# Nanobody side chains and a ribonuclease P protein

The target is the ribonuclease P protein component from an unclassified Verrucomicrobiota bacterium.

Target sequence: MIGDPGAVESRGSAARPDIGLPRARRLTRTSGFQEAYGQGRKFVGRYMVLFLRNGPDAALRLGVVTSRKVGGAVARNRARRRIREVFRHARPDLTGAEDVVLVARAARREPSLDELRADFLALADRAGLRSATP

Starting nanobody, numbered sequentially along its chain: QVQLVESGGGLVQPRGSLRLSCAASGFTFSDYVMSWYRQAPGKEREMVSTILFDGSIINYSDSVKGRFTISRDNAKNTVYLHMNSLKPEDTAVYYCNAEYGGDNPWGQGTQVTVSS

Computed backbone of the complex, before any changes:
Amino acid sequence: MIGDPGAVESRGSAARPDIGLPRARRLTRTSGFQEAYGQGRKFVGRYMVLFLRNGPDAALRLGVVTSRKVGGAVARNRARRRIREVFRHARPDLTGAEDVVLVARAARREPSLDELRADFLALADRAGLRSATP
Amino acid sequence: QVQLVESGGGLVQPRGSLRLSCAASGFTFSDYVMSWYRQAPGKEREMVSTILFDGSIINYSDSVKGRFTISRDNAKNTVYLHMNSLKPEDTAVYYCNAEYGGDNPWGQGTQVTVSS
Repeated sequence: MIGDPGAVESRGSAARPDIGLPRARRLTRTSGFQEAYGQGRKFVGRYMVLFLRNGPDAALRLGVVTSRKVGGAVARNRARRRIREVFRHARPDLTGAEDVVLVARAARREPSLDELRADFLALADRAGLRSATP
Repeated sequence: QVQLVESGGGLVQPRGSLRLSCAASGFTFSDYVMSWYRQAPGKEREMVSTILFDGSIINYSDSVKGRFTISRDNAKNTVYLHMNSLKPEDTAVYYCNAEYGGDNPWGQGTQVTVSS
């Protein structure tokens, strides 16, 4: 049996949240980004901009784009990885099937993961991606 | 006081050109995502174009792609919409919009009329 180094799921009455971001959960085609931008459903945060993409193939996928002002290739790759980390941990609690494009903003200092998470969750609430819990 | 003031609207013949301007004051313009929207009589307001703070991402609705160009001049706190090859269906009130965080001010609009 070849699998993750973690233990095999063996018991418990509830499944663990699936926080994976495999290729099927990624929006990678240029046309998908252009559709998100063109549909005009944007939400502007402190550290990122969130665009929603609706379509028959939408599957709550993530596309990540960086502003050119973020820096060179190393800085941009780090910004993408940190945003992906925030999204994949939040994804099990998101609702609906619309795809999400997140555009990372340049900042004077690098925000913490907690700051990025708070920013994303506020955007997700404004976008209707999270159910209110009374 | 936060303000967005559109100008440059007017009456133009089909296939003509027009440039809209939106002058912004009362906020740090370079932090805001800027958009143009339009609303024709009896229709809902629709996005025309959006330009992000550094100008690196620009988007257009399908109905205006190839004909309209959005730009911004952060030194002048101004966003522009250059409209070419105008059609009667472009007739609408055009609104400037800015967004940063939860802040989402709108201008009062400028009328564009494309005569037949």

Every structure and effect described here is predicted, and none is measured.

## Trial 1

The binder's CDR2 receives S56->V and N59->Y. S56 grazes target S67 and R68, while N59 lies against target Y37 and hydrogen-bonds to its backbone. This variant is predicted to engage the target more strongly than the starting design, and becomes the reference, the best design so far.

V56 rests on target R68, and Y59 spreads over Q34, Y37 and G38 of a target helix. Broader packing may explain the gain, though neither change can be credited alone.

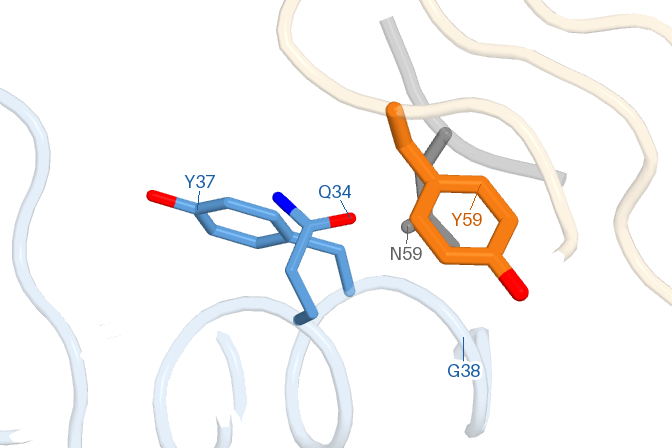
N59->Y beside target Q34, Y37 and G38, with the old side chain gray, the new one orange and target residues blue. In every panel, a dashed line is a polar contact in that particular model; the text follows the consensus of the predictions, so the two can differ.

## Trial 2

Y100->E replaces a CDR3 ring that lies against target loop residues G45 and R46. In the modelled complex, the variant is predicted to bind far less favorably than the reference.

No reliable pose emerges. A nearby arginine might seem to invite an acid, but charge apparently cannot replace the tyrosine.

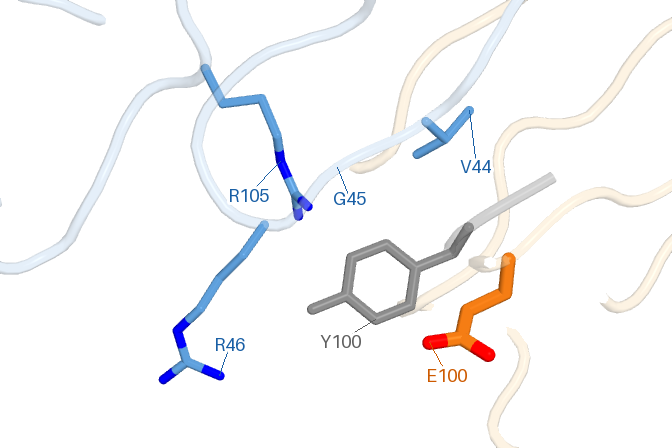
Y100->E with target V44, G45, R46 and R105.

## Trial 3

Next come D54->E and I58->W in CDR2. D54 hydrogen-bonds to target S67 and, through backbone, to K69. I58 packs against target Y37 and F51 and has a backbone hydrogen bond with Q34. The pair makes predicted binding weaker.

E54 still touches K69 but loses the hydrogen bonds, and W58 only skims Q34 and Y37. The larger side chains may fit this surface poorly.

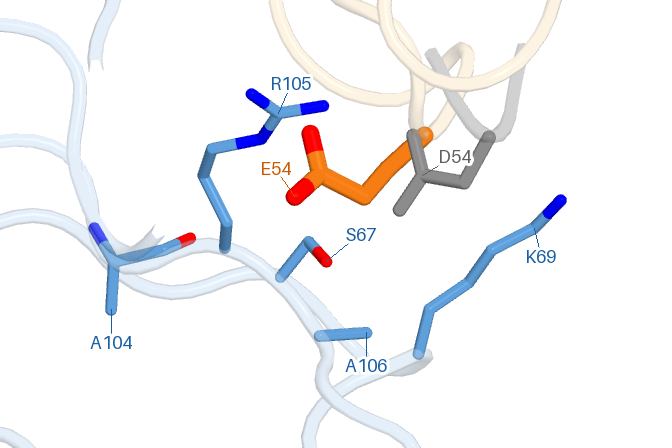
D54->E near target S67, K69 and R105.

## Trial 4

D54->G removes the binder side chain that bonds to target S67, and Y59->P replaces the ring covering the target helix. Versus the reference, the variant is predicted to bind far worse.

G54 hardly reaches K69, and P59 retains only target Y37. Lost contact or altered backbone flexibility at either position could be responsible.

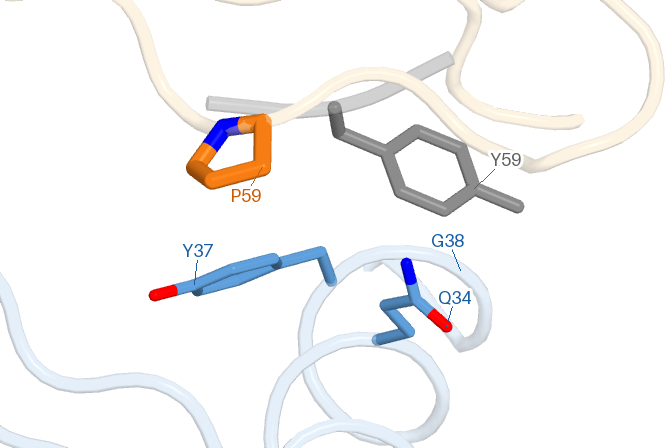
Y59->P beside target Q34, Y37 and G38.

## Trial 5

V33->W enlarges a CDR1 residue resting on target strand residues K42 and V44. F53->E replaces a CDR2 ring lying on target V44, V49 and R105. The binder bearing both is expected to engage less tightly than the reference.

The pose shifts, with W33 on target V49 and V103, E53 against K69, and binder D54 losing its hydrogen bonds. Crowding at 33 and loss of the ring at 53 are both plausible causes.

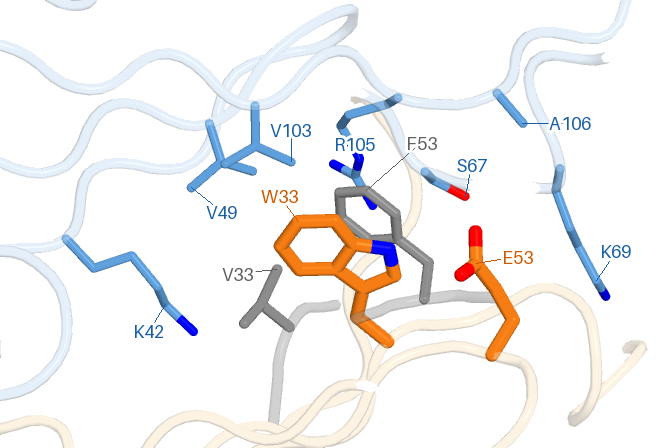
V33->W and F53->E among target K42, V49, K69, V103 and R105.

## Trial 6

The changes are G55->S, I58->V and E99->D. Binder G55 brushes target R68, I58 lies on target Y37 and F51, and E99 in CDR3 packs against K42 and V44, forming a salt bridge with K42. The modelled variant engages about as strongly as the reference, which stays.

The pose moves, and S55 and V58 make no lasting contact, but D99 keeps the salt bridge. That pairing and new packing by binder L52 and I57 may offset the losses.

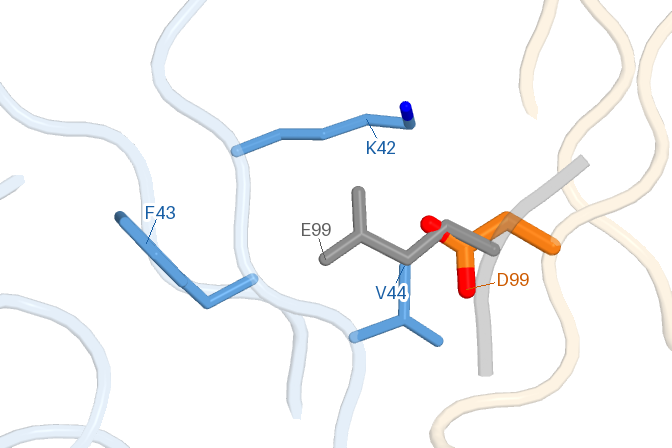
E99->D with target K42, F43 and V44.

## Trial 7

This trial combines L52->G, F53->I and Y100->W. Binder L52 grazes target V49 and V103, F53 covers V44, V49 and R105, and Y100 meets G45 and R46. In complex with the target, the variant is computed to bind far less favorably than the reference.

Its placement on the target is uncertain, so contacts cannot explain the result. Reshaping CDR2 and CDR3 together may disturb too much of the binding face.

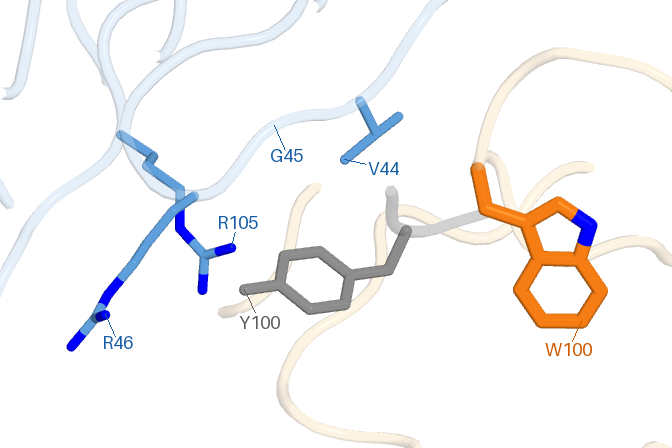
Y100->W, overlaid on the reference pose, with target V44, G45, R46 and R105.

## Trial 8

D31->N neutralizes a CDR1 residue that only just reaches target R105. The change makes predicted binding essentially no different and is not carried forward.

N31 touches R105 just as lightly, suggesting that this charge contributes little in the current pose.

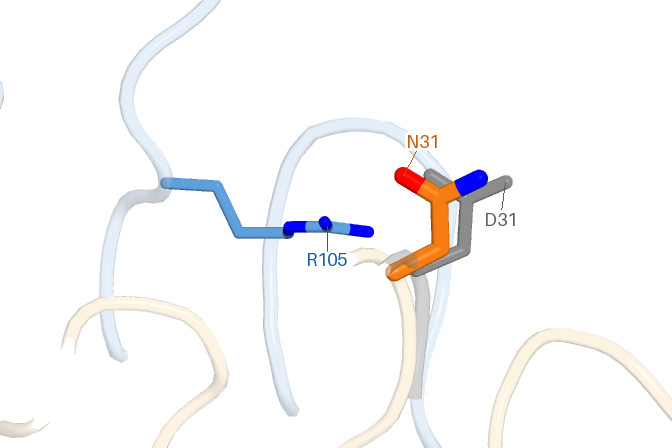
D31->N near target R105.

## Trial 9

Y59->H, E99->Q and Y100->E alter the binder's contacts with the target helix, K42 and the G45–R46 loop, respectively. Versus the reference, computed binding is far worse.

No dependable pose is found. Y100->E had a similar effect alone, so this says little about H59 or Q99.

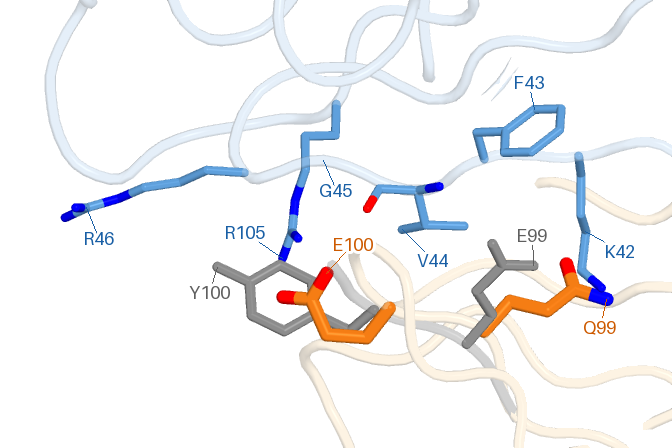
E99->Q and Y100->E, overlaid on the reference pose, with target K42, V44, R46 and R105.

## Trial 10

T50->L changes a CDR2 residue that has no persistent target contact in the reference. The binder bearing it is predicted to engage more tightly, and becomes the new reference.

L50 reaches target K42 and F51. Leucine is longer and less polar than threonine, and probably fills space between the lysine's hydrocarbon stem and the phenyl ring.

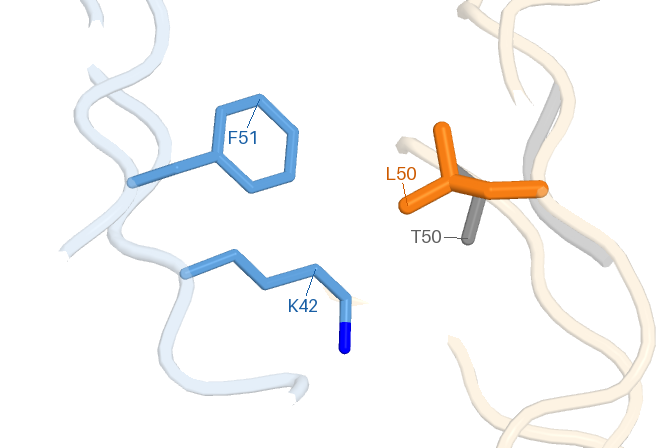
T50->L with target K42 and F51.

## Trial 11

V56->I lengthens a binder side chain that now skims target S67 and K69. The variant is computed to engage about as strongly as the reference, so valine stays.

I56 only grazes target R68. The added carbon seems to find little to pack against, and contacts gained and lost elsewhere may cancel.

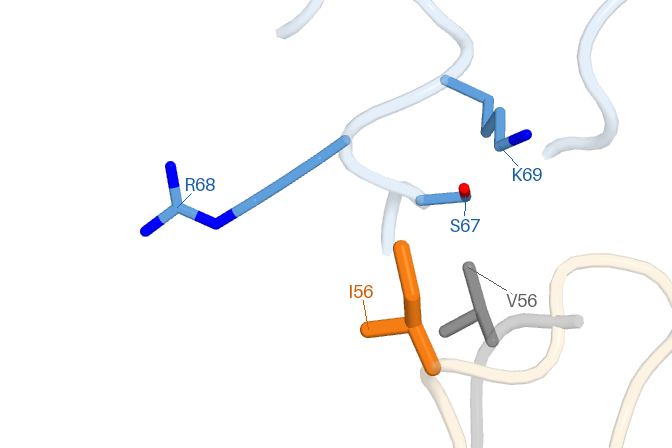
V56->I near target S67, R68 and K69.

## Trial 12

Y59->V alone replaces the binder ring spanning target Q34, Y37 and G38. In the modelled complex, the variant is expected to bind far less favorably than the reference.

V59 touches only target Y37, and neighboring binder I58 loses its contacts with the helix. This single change shows that position 59 matters, probably because valine cannot cover the surface that tyrosine does.

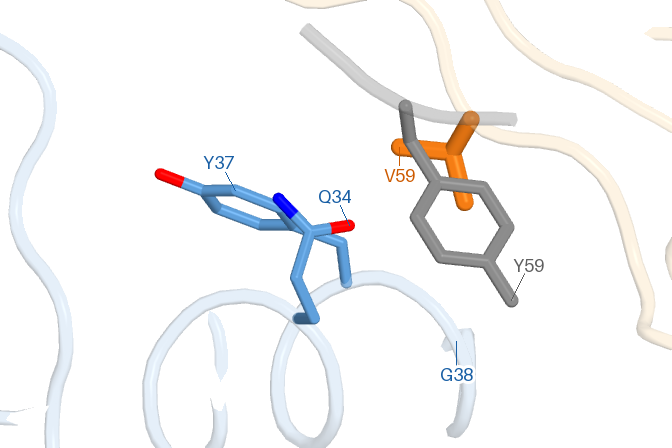
Y59->V beside target Q34, Y37 and G38.

## Trial 13

Y100->F removes the hydroxyl from a binder ring that now rests on target V44. The change makes predicted binding weaker.

F100 packs against V44, G45 and R46, so the contacts do not explain the decline. The hydroxyl may suit this partly polar site, although no specific hydrogen bond is evident.

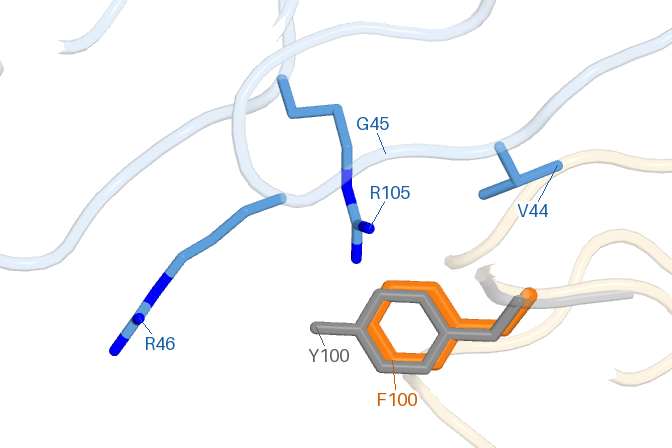
Y100->F with target V44, G45, R46 and R105.

## Trial 14

D31->W and S35->K in CDR1 accompany Y59->L. Binder D31 lightly touches target V44 and R105, S35 grazes K42, and Y59 covers the helix. Versus the reference, the variant is expected to bind far worse.

The pose shifts. W31 makes only glancing contacts, K35 puts a positive charge near target K42, and L59 keeps only target Y37. Repulsion and reduced helix coverage could each contribute.

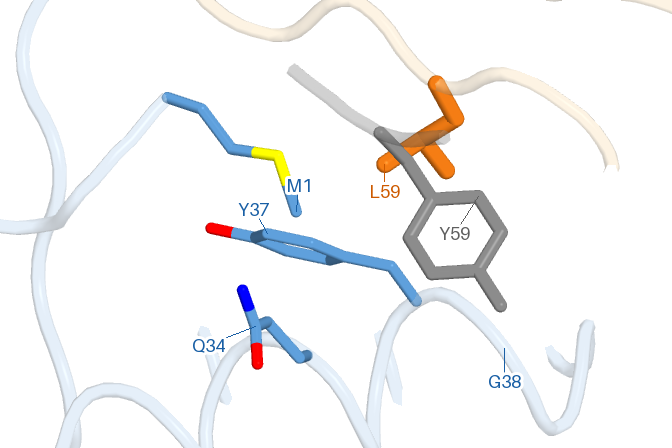
Y59->L with target Q34, Y37 and G38.

## Trial 15

Y59->N restores the starting residue opposite the target helix, and G102->D changes a CDR3 residue that brushes target R126. The binder bearing both is predicted to engage far less tightly than the reference.

N59 hydrogen-bonds to target Q34 and touches Y37, but D102 forms no salt bridge, and binder L50 loses its packing. The new hydrogen bonds may be a poor substitute for the ring, though D102 could share the blame.

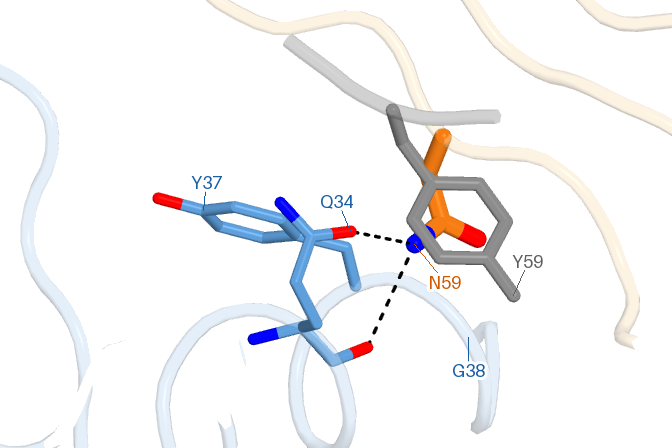
Y59->N beside target Q34, Y37 and G38.

## Trial 16

G101->R adds a long side chain in CDR3, where the binder backbone hydrogen-bonds to target R126 and the backbone of V44. The modelled variant engages about as strongly as the reference, and glycine is retained.

R101 keeps the V44 bond and lies along target G45 and R46, but loses the R126 bond. That loss, or the nearby positive charge, may cancel the added packing.

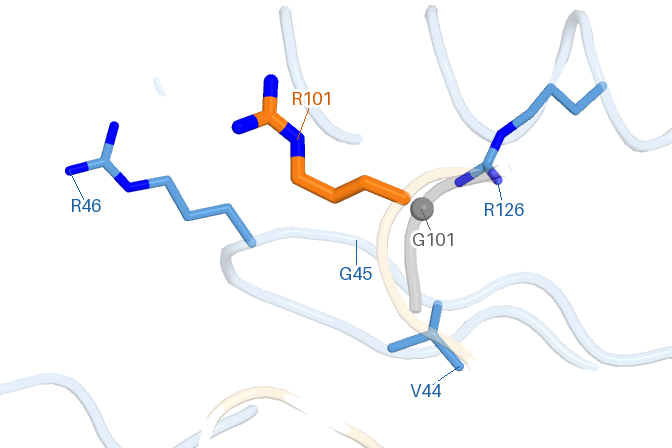
G101->R with target V44, G45, R46 and R126.

## Trial 17

CDR2 receives L52->V, F53->Y and I57->V. Binder L52 grazes target V103, F53 lies on V49 and R105, and I57 has no lasting contact. In the modelled complex, the variant is predicted to bind more favorably than the reference, and so replaces it.

V52 meets target F51, V57 packs against Y37 and V103, and Y53 keeps the old ring's partners. Binder D31 gains a salt bridge with R105. The smaller side chains may let the loop settle better, but the credit belongs to the set.

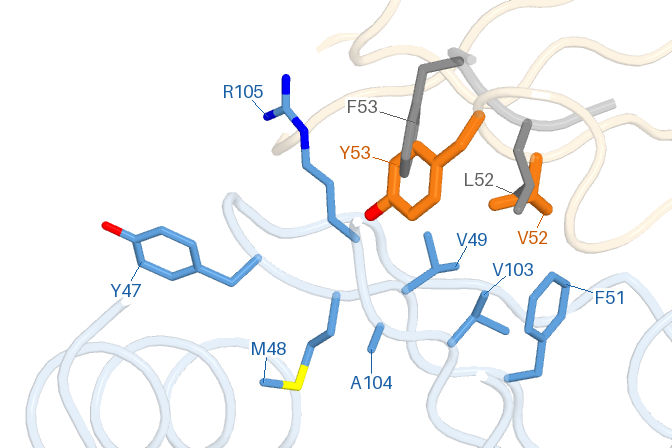
F53->Y and L52->V among target V49, F51, V103 and R105.

## Trial 18

Y53->H puts a smaller, more polar ring where the binder contacts target V49 and R105. The change makes predicted binding weaker.

H53 packs against R105 and hydrogen-bonds to it, but leaves V49. The lost nonpolar contact probably outweighs the new bond.

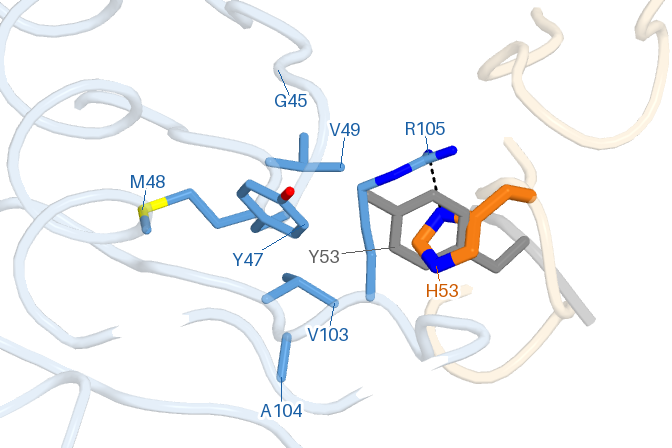
Y53->H with target V49, V103 and R105.

## What the target wants

The best design comes from trial 17 and carries T50->L, L52->V, F53->Y, S56->V, I57->V and N59->Y. It is predicted to bind far better than the start, with a confidently modelled interface.

Final sequence: QVQLVESGGGLVQPRGSLRLSCAASGFTFSDYVMSWYRQAPGKEREMVSLIVYDGVVIYYSDSVKGRFTISRDNAKNTVYLHMNSLKPEDTAVYYCNAEYGGDNPWGQGTQVTVSS

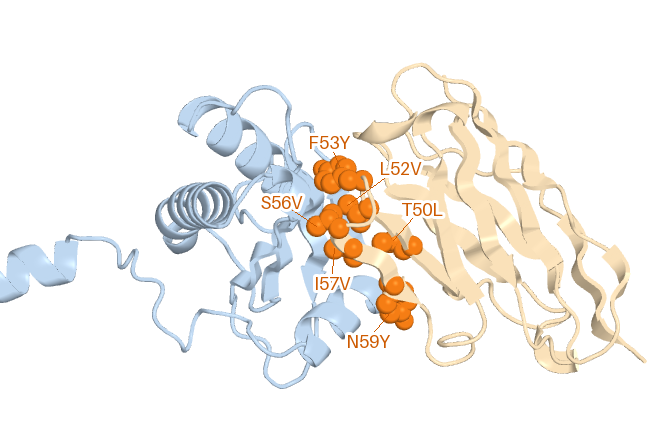
The final complex, with the target pale blue, the binder pale orange and side chains that differ from the start as orange spheres.

The predictions favor tyrosine at three binder positions: 59 against the target helix at Y37 and G38, 53 across V49 and R105, and 100 beside V44. They also favor modest aliphatic side chains over the target's strands, with L50 on K42 and F51. Valines at binder 33, 52, 56 and 57 extend this packing, although their separate contributions are unresolved.

The best design also keeps an acid at binder 99 paired with target K42, D54 against K69, and a backbone hydrogen bond from 101 to target V44. Binder positions 31, 56 and 101 tolerate some variation.

The predictions argue against smaller side chains at 59, histidine at 53, and glutamate or phenylalanine at 100. Tryptophan at 33 or 58 and lysine at 35 are suspect, though tested only in combinations. Despite the target's many basic residues, the predicted gains come with well-fitted packing, and no variant with an added acid improves on its reference.